# Exploring a minibinder against an OsmC family peroxiredoxin

The target is an OsmC family peroxiredoxin from an Anaerolineales bacterium.

Target sequence: MGFIGQNTRGGTVQMGEIDGQPGIAPMEMLLLGLAGCTGVDVAHILRKKRAHLDDLEITVRAWRADQHPKVYVEIEIQYLLWGDLKPKDVEQAIQLSEEKYCSASAMLGKTAKIHSTYKILPPEERTQ

Starting binder: GREVVKVYSHYLLFYSLVDSLEENGRSREEKEAIFERYMRYAEASLERRGDPALEAEYRAIFAALERLYLG

Here is the predicted structure of the unmutated complex.
Amino acid sequence: MGFIGQNTRGGTVQMGEIDGQPGIAPMEMLLLGLAGCTGVDVAHILRKKRAHLDDLEITVRAWRADQHPKVYVEIEIQYLLWGDLKPKDVEQAIQLSEEKYCSASAMLGKTAKIHSTYKILPPEERTQ
Amino acid sequence: GREVVKVYSHYLLFYSLVDSLEENGRSREEKEAIFERYMRYAEASLERRGDPALEAEYRAIFAALERLYLG
Repeated sequence: MGFIGQNTRGGTVQMGEIDGQPGIAPMEMLLLGLAGCTGVDVAHILRKKRAHLDDLEITVRAWRADQHPKVYVEIEIQYLLWGDLKPKDVEQAIQLSEEKYCSASAMLGKTAKIHSTYKILPPEERTQ
Repeated sequence: GREVVKVYSHYLLFYSLVDSLEENGRSREEKEAIFERYMRYAEASLERRGDPALEAEYRAIFAALERLYLG
């Protein structure tokens, strides 16, 4: 069964498969919300520091409890950042997002242990 | 992990390009070098994404920015 979500600003998202078209599972939307929330934080913080952030990818891995309602109990957030970046600036941006600004981290962190890692890559690096 | 999702920044490369082009004291030659460098960055990003539809979009944006900053 699939659903179409929408907001009041013209945004839409397909949840689940509809007419053979793949969509995002409902619980995956929570993980994408986490990735997007912290991604916006990190990108904005680094821009305010005048860092040269050229590209950003965030992978979130999550594990559920064995018992219903099978909530997320562990979450790993992996940041891949391309650019001429200082590790200390990246670490500070991630820390500020996780500890102060990212509402999704705060919410999911009530029931899940959240770990983060990062890797800085040269801007021309083609592989991850 | 059992469940994995990934997000990619959209247009972050172009925000970074514009920021670099707008730094004080850039000569035309420096702006040209910045464009050439960011075109290589864009090629790498497109390869990582594997989405051929983005190539035409990126080319159009580069052309528009080139007209604006190197006109």

Every structure and outcome here is a computed prediction, with no affinity measurements behind it.

## Step 1: R40K and S45L

With R40K and S45L in the binder's second helix, the design ranks better and becomes the parent. Position 40 gives up its salt bridge to the target's E124, while position 45 trades a hydrogen bond with the target's D55 for side-chain packing against it. In the first helix, Y15 now meets the target's R47, and S16 hydrogen-bonds to its H52. Leucine may cover more surface than serine and favor the helix, but the credit belongs to the pair.

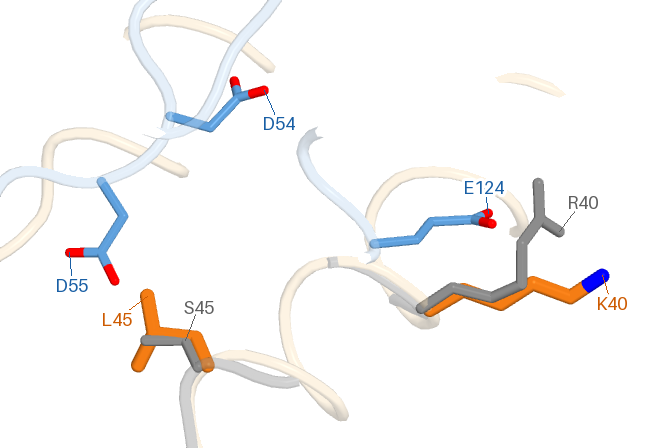
S45L and R40K beside target D54, D55 and E124, with old side chains in gray, new ones in orange and target residues in blue. Throughout, dashed lines are the polar contacts of just the one model drawn; the description keeps to bonds found in a majority of the models.

## Step 2: V5I and Y41E

Combining V5I and Y41E weakens predicted binding, so the parent stays. On the binder's strand, isoleucine keeps valine's contacts with the target's E28, L31 and L32 and adds packing against V60. In the second helix, replacing Y41 removes a ring that lay against the target's P123 and E124 and puts a negative charge near its D54. The binder's A44 and E47 also lose touch with target R126. Y41E looks the likelier culprit, though it is not tested alone.

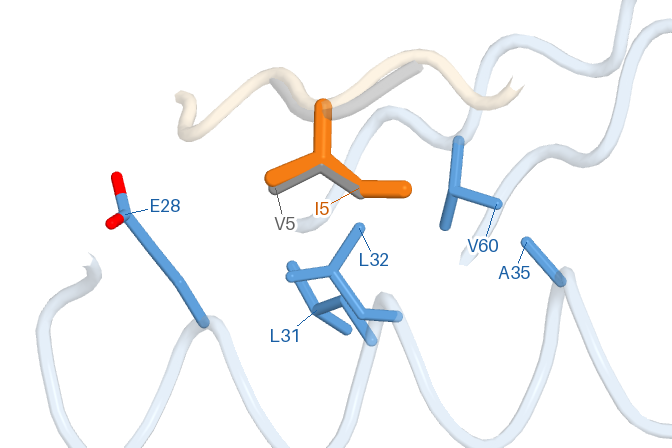
V5I with target E28, L31, L32, A35 and V60.

## Step 3: R2E and S20T

R2E and S20T together are predicted to stabilize the complex, and both carry forward. Near the binder's N-terminus, arginine sat close to the target's similarly charged R61. Glutamate makes a salt bridge there and still rests against R61 and W63. In the first helix, T20 hydrogen-bonds to the target's H52, which serine only grazed, while S16 loses its bond to that histidine. Relief of charge repulsion and closer contact with H52 are both plausible contributors.

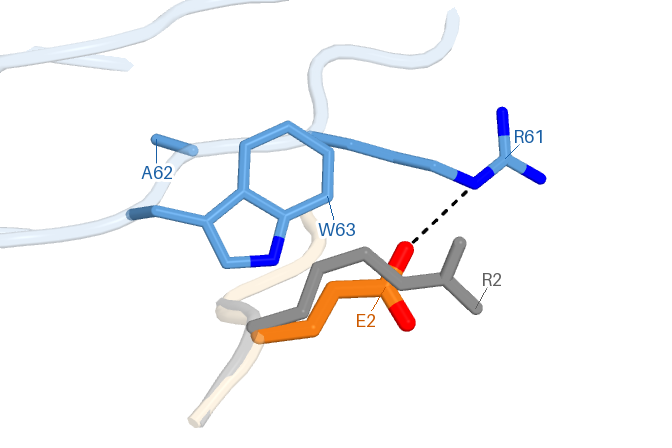
R2E with target R61, A62 and W63.

## Step 4: A42L

A42L ranks better and joins the parent. Neither alanine nor leucine at this second-helix position makes steady contact with the target, and the binder's R49 loses its salt bridge to target D55. The contacts do not explain the gain. Leucine might improve packing within the binder itself.

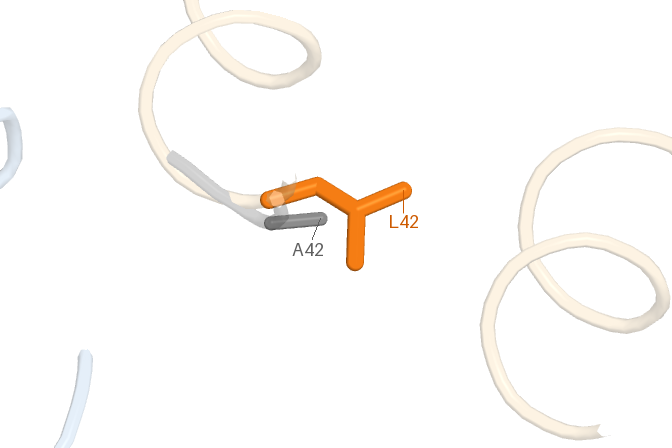
A42L, with no target residue close enough to be drawn.

## Step 5: E23R

Predicted binding is about the same with E23R, which is not kept. In the loop after the binder's first helix, glutamate hydrogen-bonded to the target's H52. Arginine instead leans against the target's R50, bringing like charges together, and the binder's T20 also loses its bond to H52. These hydrogen bonds appear dispensable, or the new packing offsets their loss.

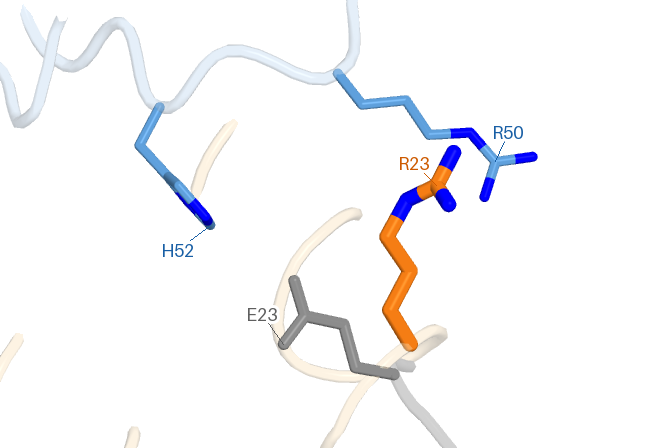
E23R with target R50 and H52.

## Step 6: V7A and L12I

V7A with L12I leaves the ranking essentially unchanged, and the parent stands. Alanine gives up valine's packing against the target's A35 and I58 but preserves the backbone hydrogen bond to I58. In the first helix, isoleucine keeps contact with the target's L53 and exchanges A43 and D55 for D54. The backbone pairing at position 7 may matter more than its side chain, although the substitutions could be compensating for each other.

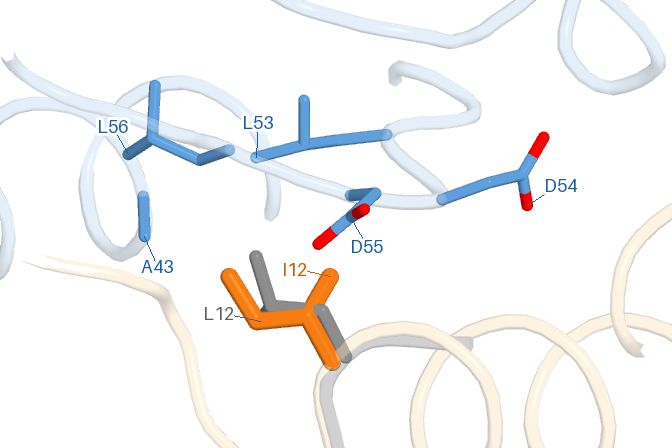
L12I with target A43, L53, D54, D55 and L56.

## Step 7: E3T and E47L

The design carrying E3T and E47L ranks level with the parent and is set aside. On the binder's strand, threonine loses glutamate's salt bridge to the target's R64 and its contacts with Y72, but touches L31 and keeps the backbone bond to A62. In the second helix, L47 still lies against the target's R126, without the salt bridge. These charge pairs seem replaceable when the new side chains supply packing.

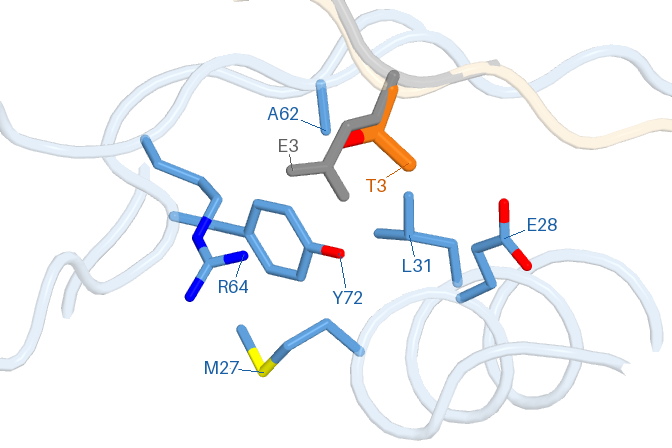
E3T with target M27, E28, L31, A62, R64 and Y72.

## Step 8: A44L

A44L is predicted to destabilize the complex and is dropped. Alanine in the binder's second helix nestled against E124 and R126 in the target's C-terminal tail, whereas leucine touches only R126. The binder's E47 and R48 stop packing against R126, and R48 loses its hydrogen bond to the backbone of target E125, despite gaining a salt bridge to E57. A small side chain here probably lets the tail lie close to the helix.

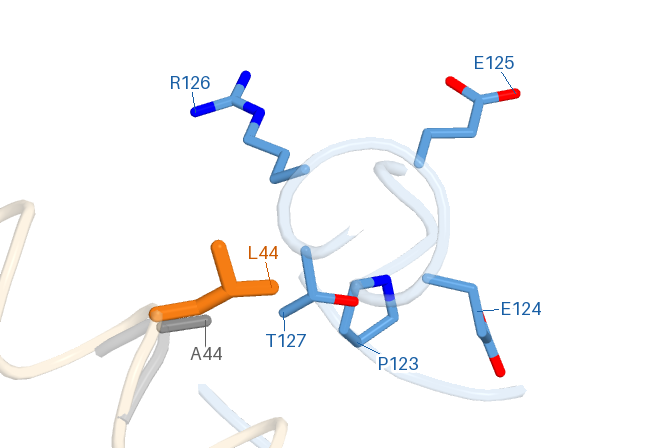
A44L with target P123, E124, E125, R126 and T127.

## Step 9: E3K and A44K

With E3K and A44K, predicted binding is much weaker, and neither is retained. K3 keeps the backbone bond to the target's A62, but loses contact with Y72 and turns the salt bridge with R64 into a meeting of like charges. K44 only brushes the target's E125, leaving alanine's contacts with E124 and R126 behind. Both could hurt: one through repulsion, the other through extra bulk at a position where leucine already fares poorly.

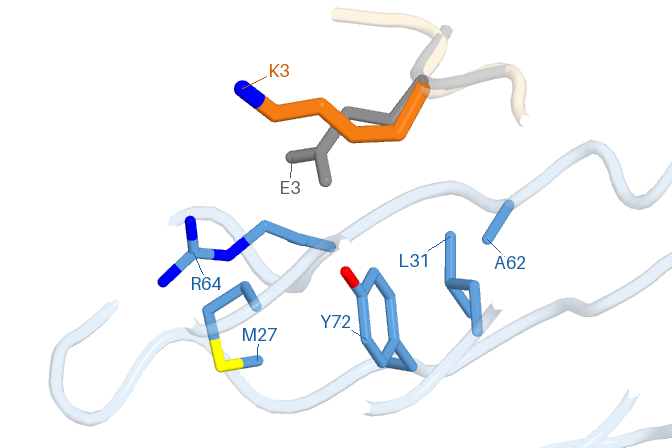
E3K with target M27, L31, A62, R64 and Y72.

## Step 10: D19E and R48M

D19E paired with R48M ranks far worse, leaving the parent in place. In the binder's first helix, E19 preserves the salt bridge to the target's R47 and adds packing. In the second, methionine still touches the target's W82 but loses arginine's salt bridge to D55, backbone-directed bond to E125 and contact with R126. The binder's Y41 and A44 also let go of target E124. This suggests that R48 helps hold the tail against the helix, though D19E may contribute to the decline.

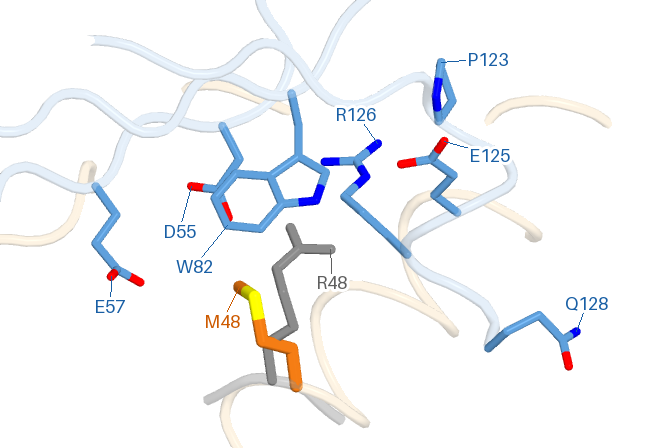
R48M with target D55, E57, W82, P123, E125, R126 and Q128.

## Step 11: V5I and L12W

Predicted binding falls sharply with V5I and L12W, so the pair is discarded. I5 again adds packing against the target's V60. W12 keeps leucine's contacts with the target's A43 and L53 and exchanges D55 for L56. Elsewhere, the binder's K6 loses its salt bridge to target E57, and A44 and E47 lose packing against the tail. The bulky indole may shift how the binder sits, but V5I has now appeared in both this design and the weaker one of step 2, so it cannot be cleared.

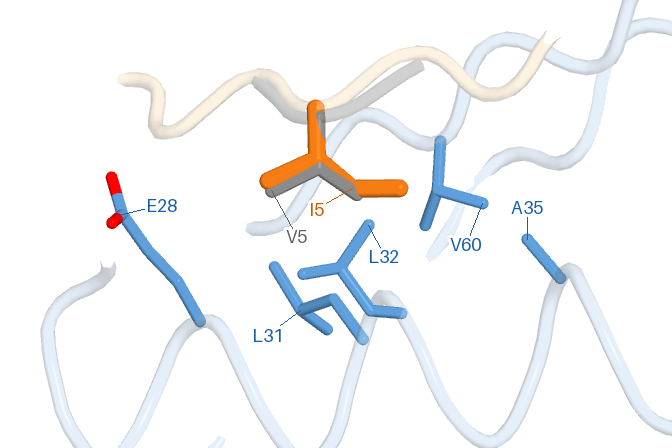
V5I with target E28, L31, L32, A35 and V60.

## Step 12: E43H and R48I

E43H and R48I are predicted to destabilize the complex substantially, and the parent is kept. Both lie in the binder's second helix. E43 only skimmed the target's R126, so histidine's lack of steady contact looks a minor change. I48, however, retains none of arginine's interactions with the target's D55, W82, E125 and R126, and the binder's Y41, A44 and E47 lose tail contacts too. As in step 10, losing R48 is the likelier cause.

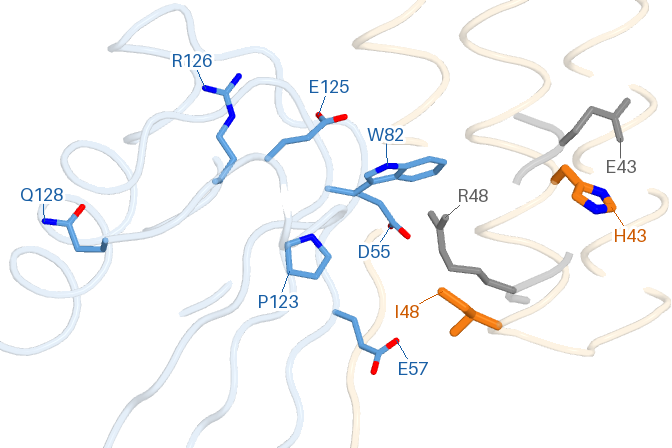
R48I and E43H with target D55, E57, W82, P123, E125, R126 and Q128.

## Step 13: E2M

E2M makes no appreciable difference to the ranking and is not adopted. Methionine rests against the target's R61 and W63 as glutamate does, without the salt bridge. That bridge therefore seems to add little. The gain in step 3 may owe more to removing the binder's arginine, or to S20T.

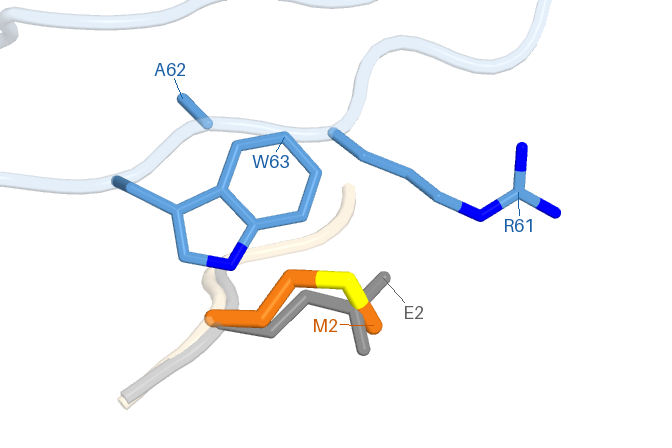
E2M with target R61, A62 and W63.

## Step 14: S16K

S16K ranks worse, so serine stays. In the binder's first helix, S16 sat against the target's D54 and hydrogen-bonded to it. The longer lysine bonds to the target's H52 instead, while the binder's T20 and E23 lose their bonds to that residue. Since those are also lost without penalty in steps 5 and 6, the missing D54 contact is the more persuasive explanation. A nearby aspartate does not guarantee lysine a salt bridge.

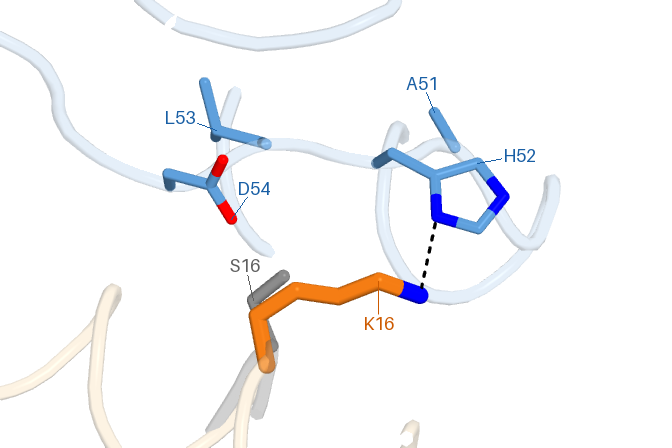
S16K with target A51, H52, L53 and D54.

## Step 15: K6L and Y38L

Introducing K6L and Y38L makes predicted binding far weaker, and neither carries forward. On the binder's strand, lysine lay against the target's E57 and formed a salt bridge, while leucine only grazes that area. Position 38, in the second helix, has marginal target contact either way. The binder's S9 and S16 also lose packing against target L56 and D54, respectively. The lost charge pair may matter, or tyrosine may support the binder's fold; this step cannot separate the two.

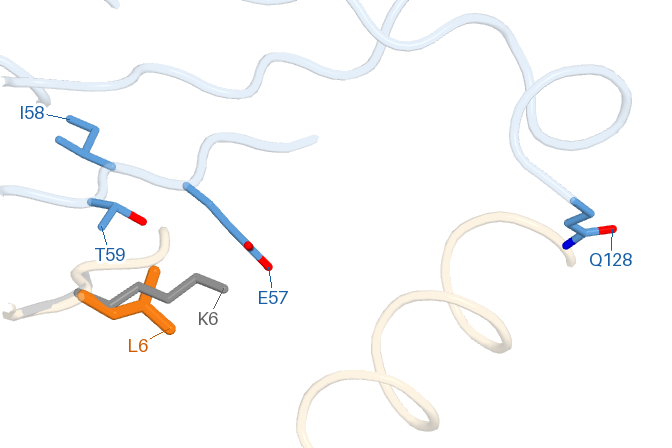
K6L with target E57, I58, T59 and Q128.

## Step 16: V5K and R48K

The V5K and R48K design ranks far below the parent and is dropped. K5 gains a salt bridge to the target's E28, but places a charge beside the hydrophobic L31 and L32. K48 pairs with the target's D55 and E57 and touches W82, yet loses E125 and R126. Once more, the binder's Y41, A44 and E47 lose tail contacts. Positive charge alone seems unable to replace arginine's reach and broad hydrogen-bonding group, although K5 could share the blame.

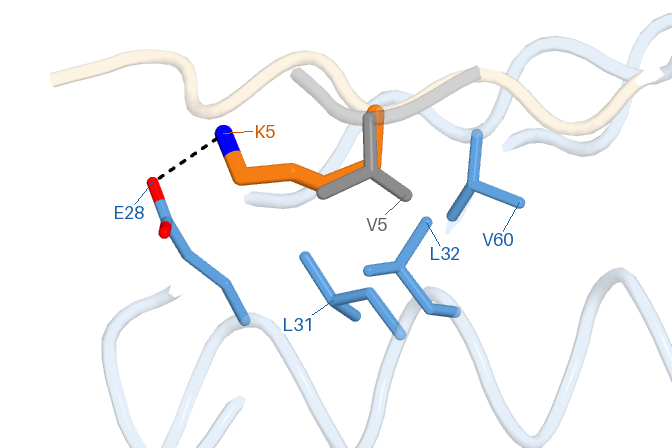
V5K with target E28, L31, L32 and V60.

## Step 17: E2Q

With E2Q, predicted binding holds steady, and the parent is unchanged. Glutamine keeps the packing against the target's R61 and W63 but cannot form the salt bridge. Like methionine, it suggests that binder position 2 does not need a negative charge.

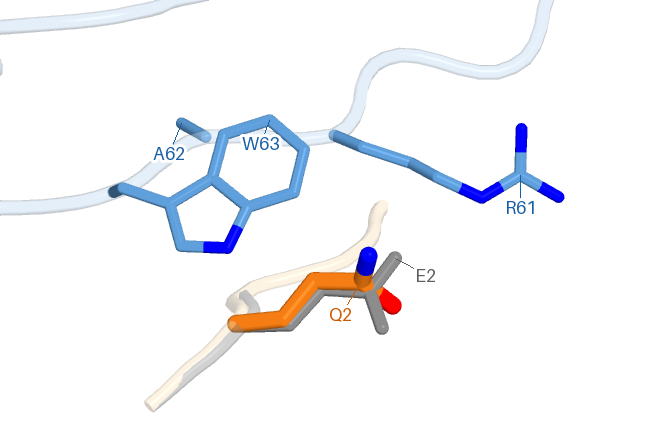
E2Q with target R61, A62 and W63.

## What this target wants from a binder

The best design is the parent established in step 4. It carries R2E, S20T, R40K, A42L and S45L and ranks far better than the start, with a confidently predicted interface.

Final binder: GEEVVKVYSHYLLFYSLVDTLEENGRSREEKEAIFERYMKYLEALLERRGDPALEAEYRAIFAALERLYLG

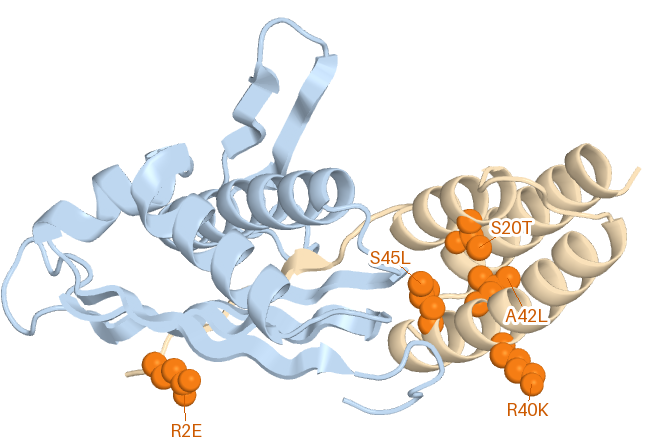
The final complex, with the target in pale blue, the binder in pale orange and side chains that differ from the start as orange spheres.

The predictions favor a binder strand paired with the target's strand, with backbone bonds from binder positions 3, 5, 7 and 9 to target A62, V60, I58 and L56. Valine is the safest choice at position 5, beside the target's L31 and L32, and lysine at position 6, opposite E57, though both were changed only in pairs. Position 2 accepts glutamate, glutamine or methionine. Positive charges at positions 2 and 3 face target arginines and are best avoided.

In the binder's first helix, the predictions favor a small hydrogen-bonding side chain at 16 for the target's D54. A medium-sized aliphatic residue at 12 appears to suit the target's L53 better than tryptophan. Hydrogen bonds to the target's H52 look optional.

In the second helix, the favored arrangement holds the target's tail close: tyrosine at 41, a small alanine at 44, and arginine at 48 linking target D55 and W82 to E125 and R126. Every design that replaces R48 ranks far worse, albeit always alongside another substitution. Leucine at 42 helps without steady target contact, and leucine at 45 belongs to a favorable pair. Above all, the predictions argue against adding bulk at 44 or giving up R48, even when the change brings new salt bridges.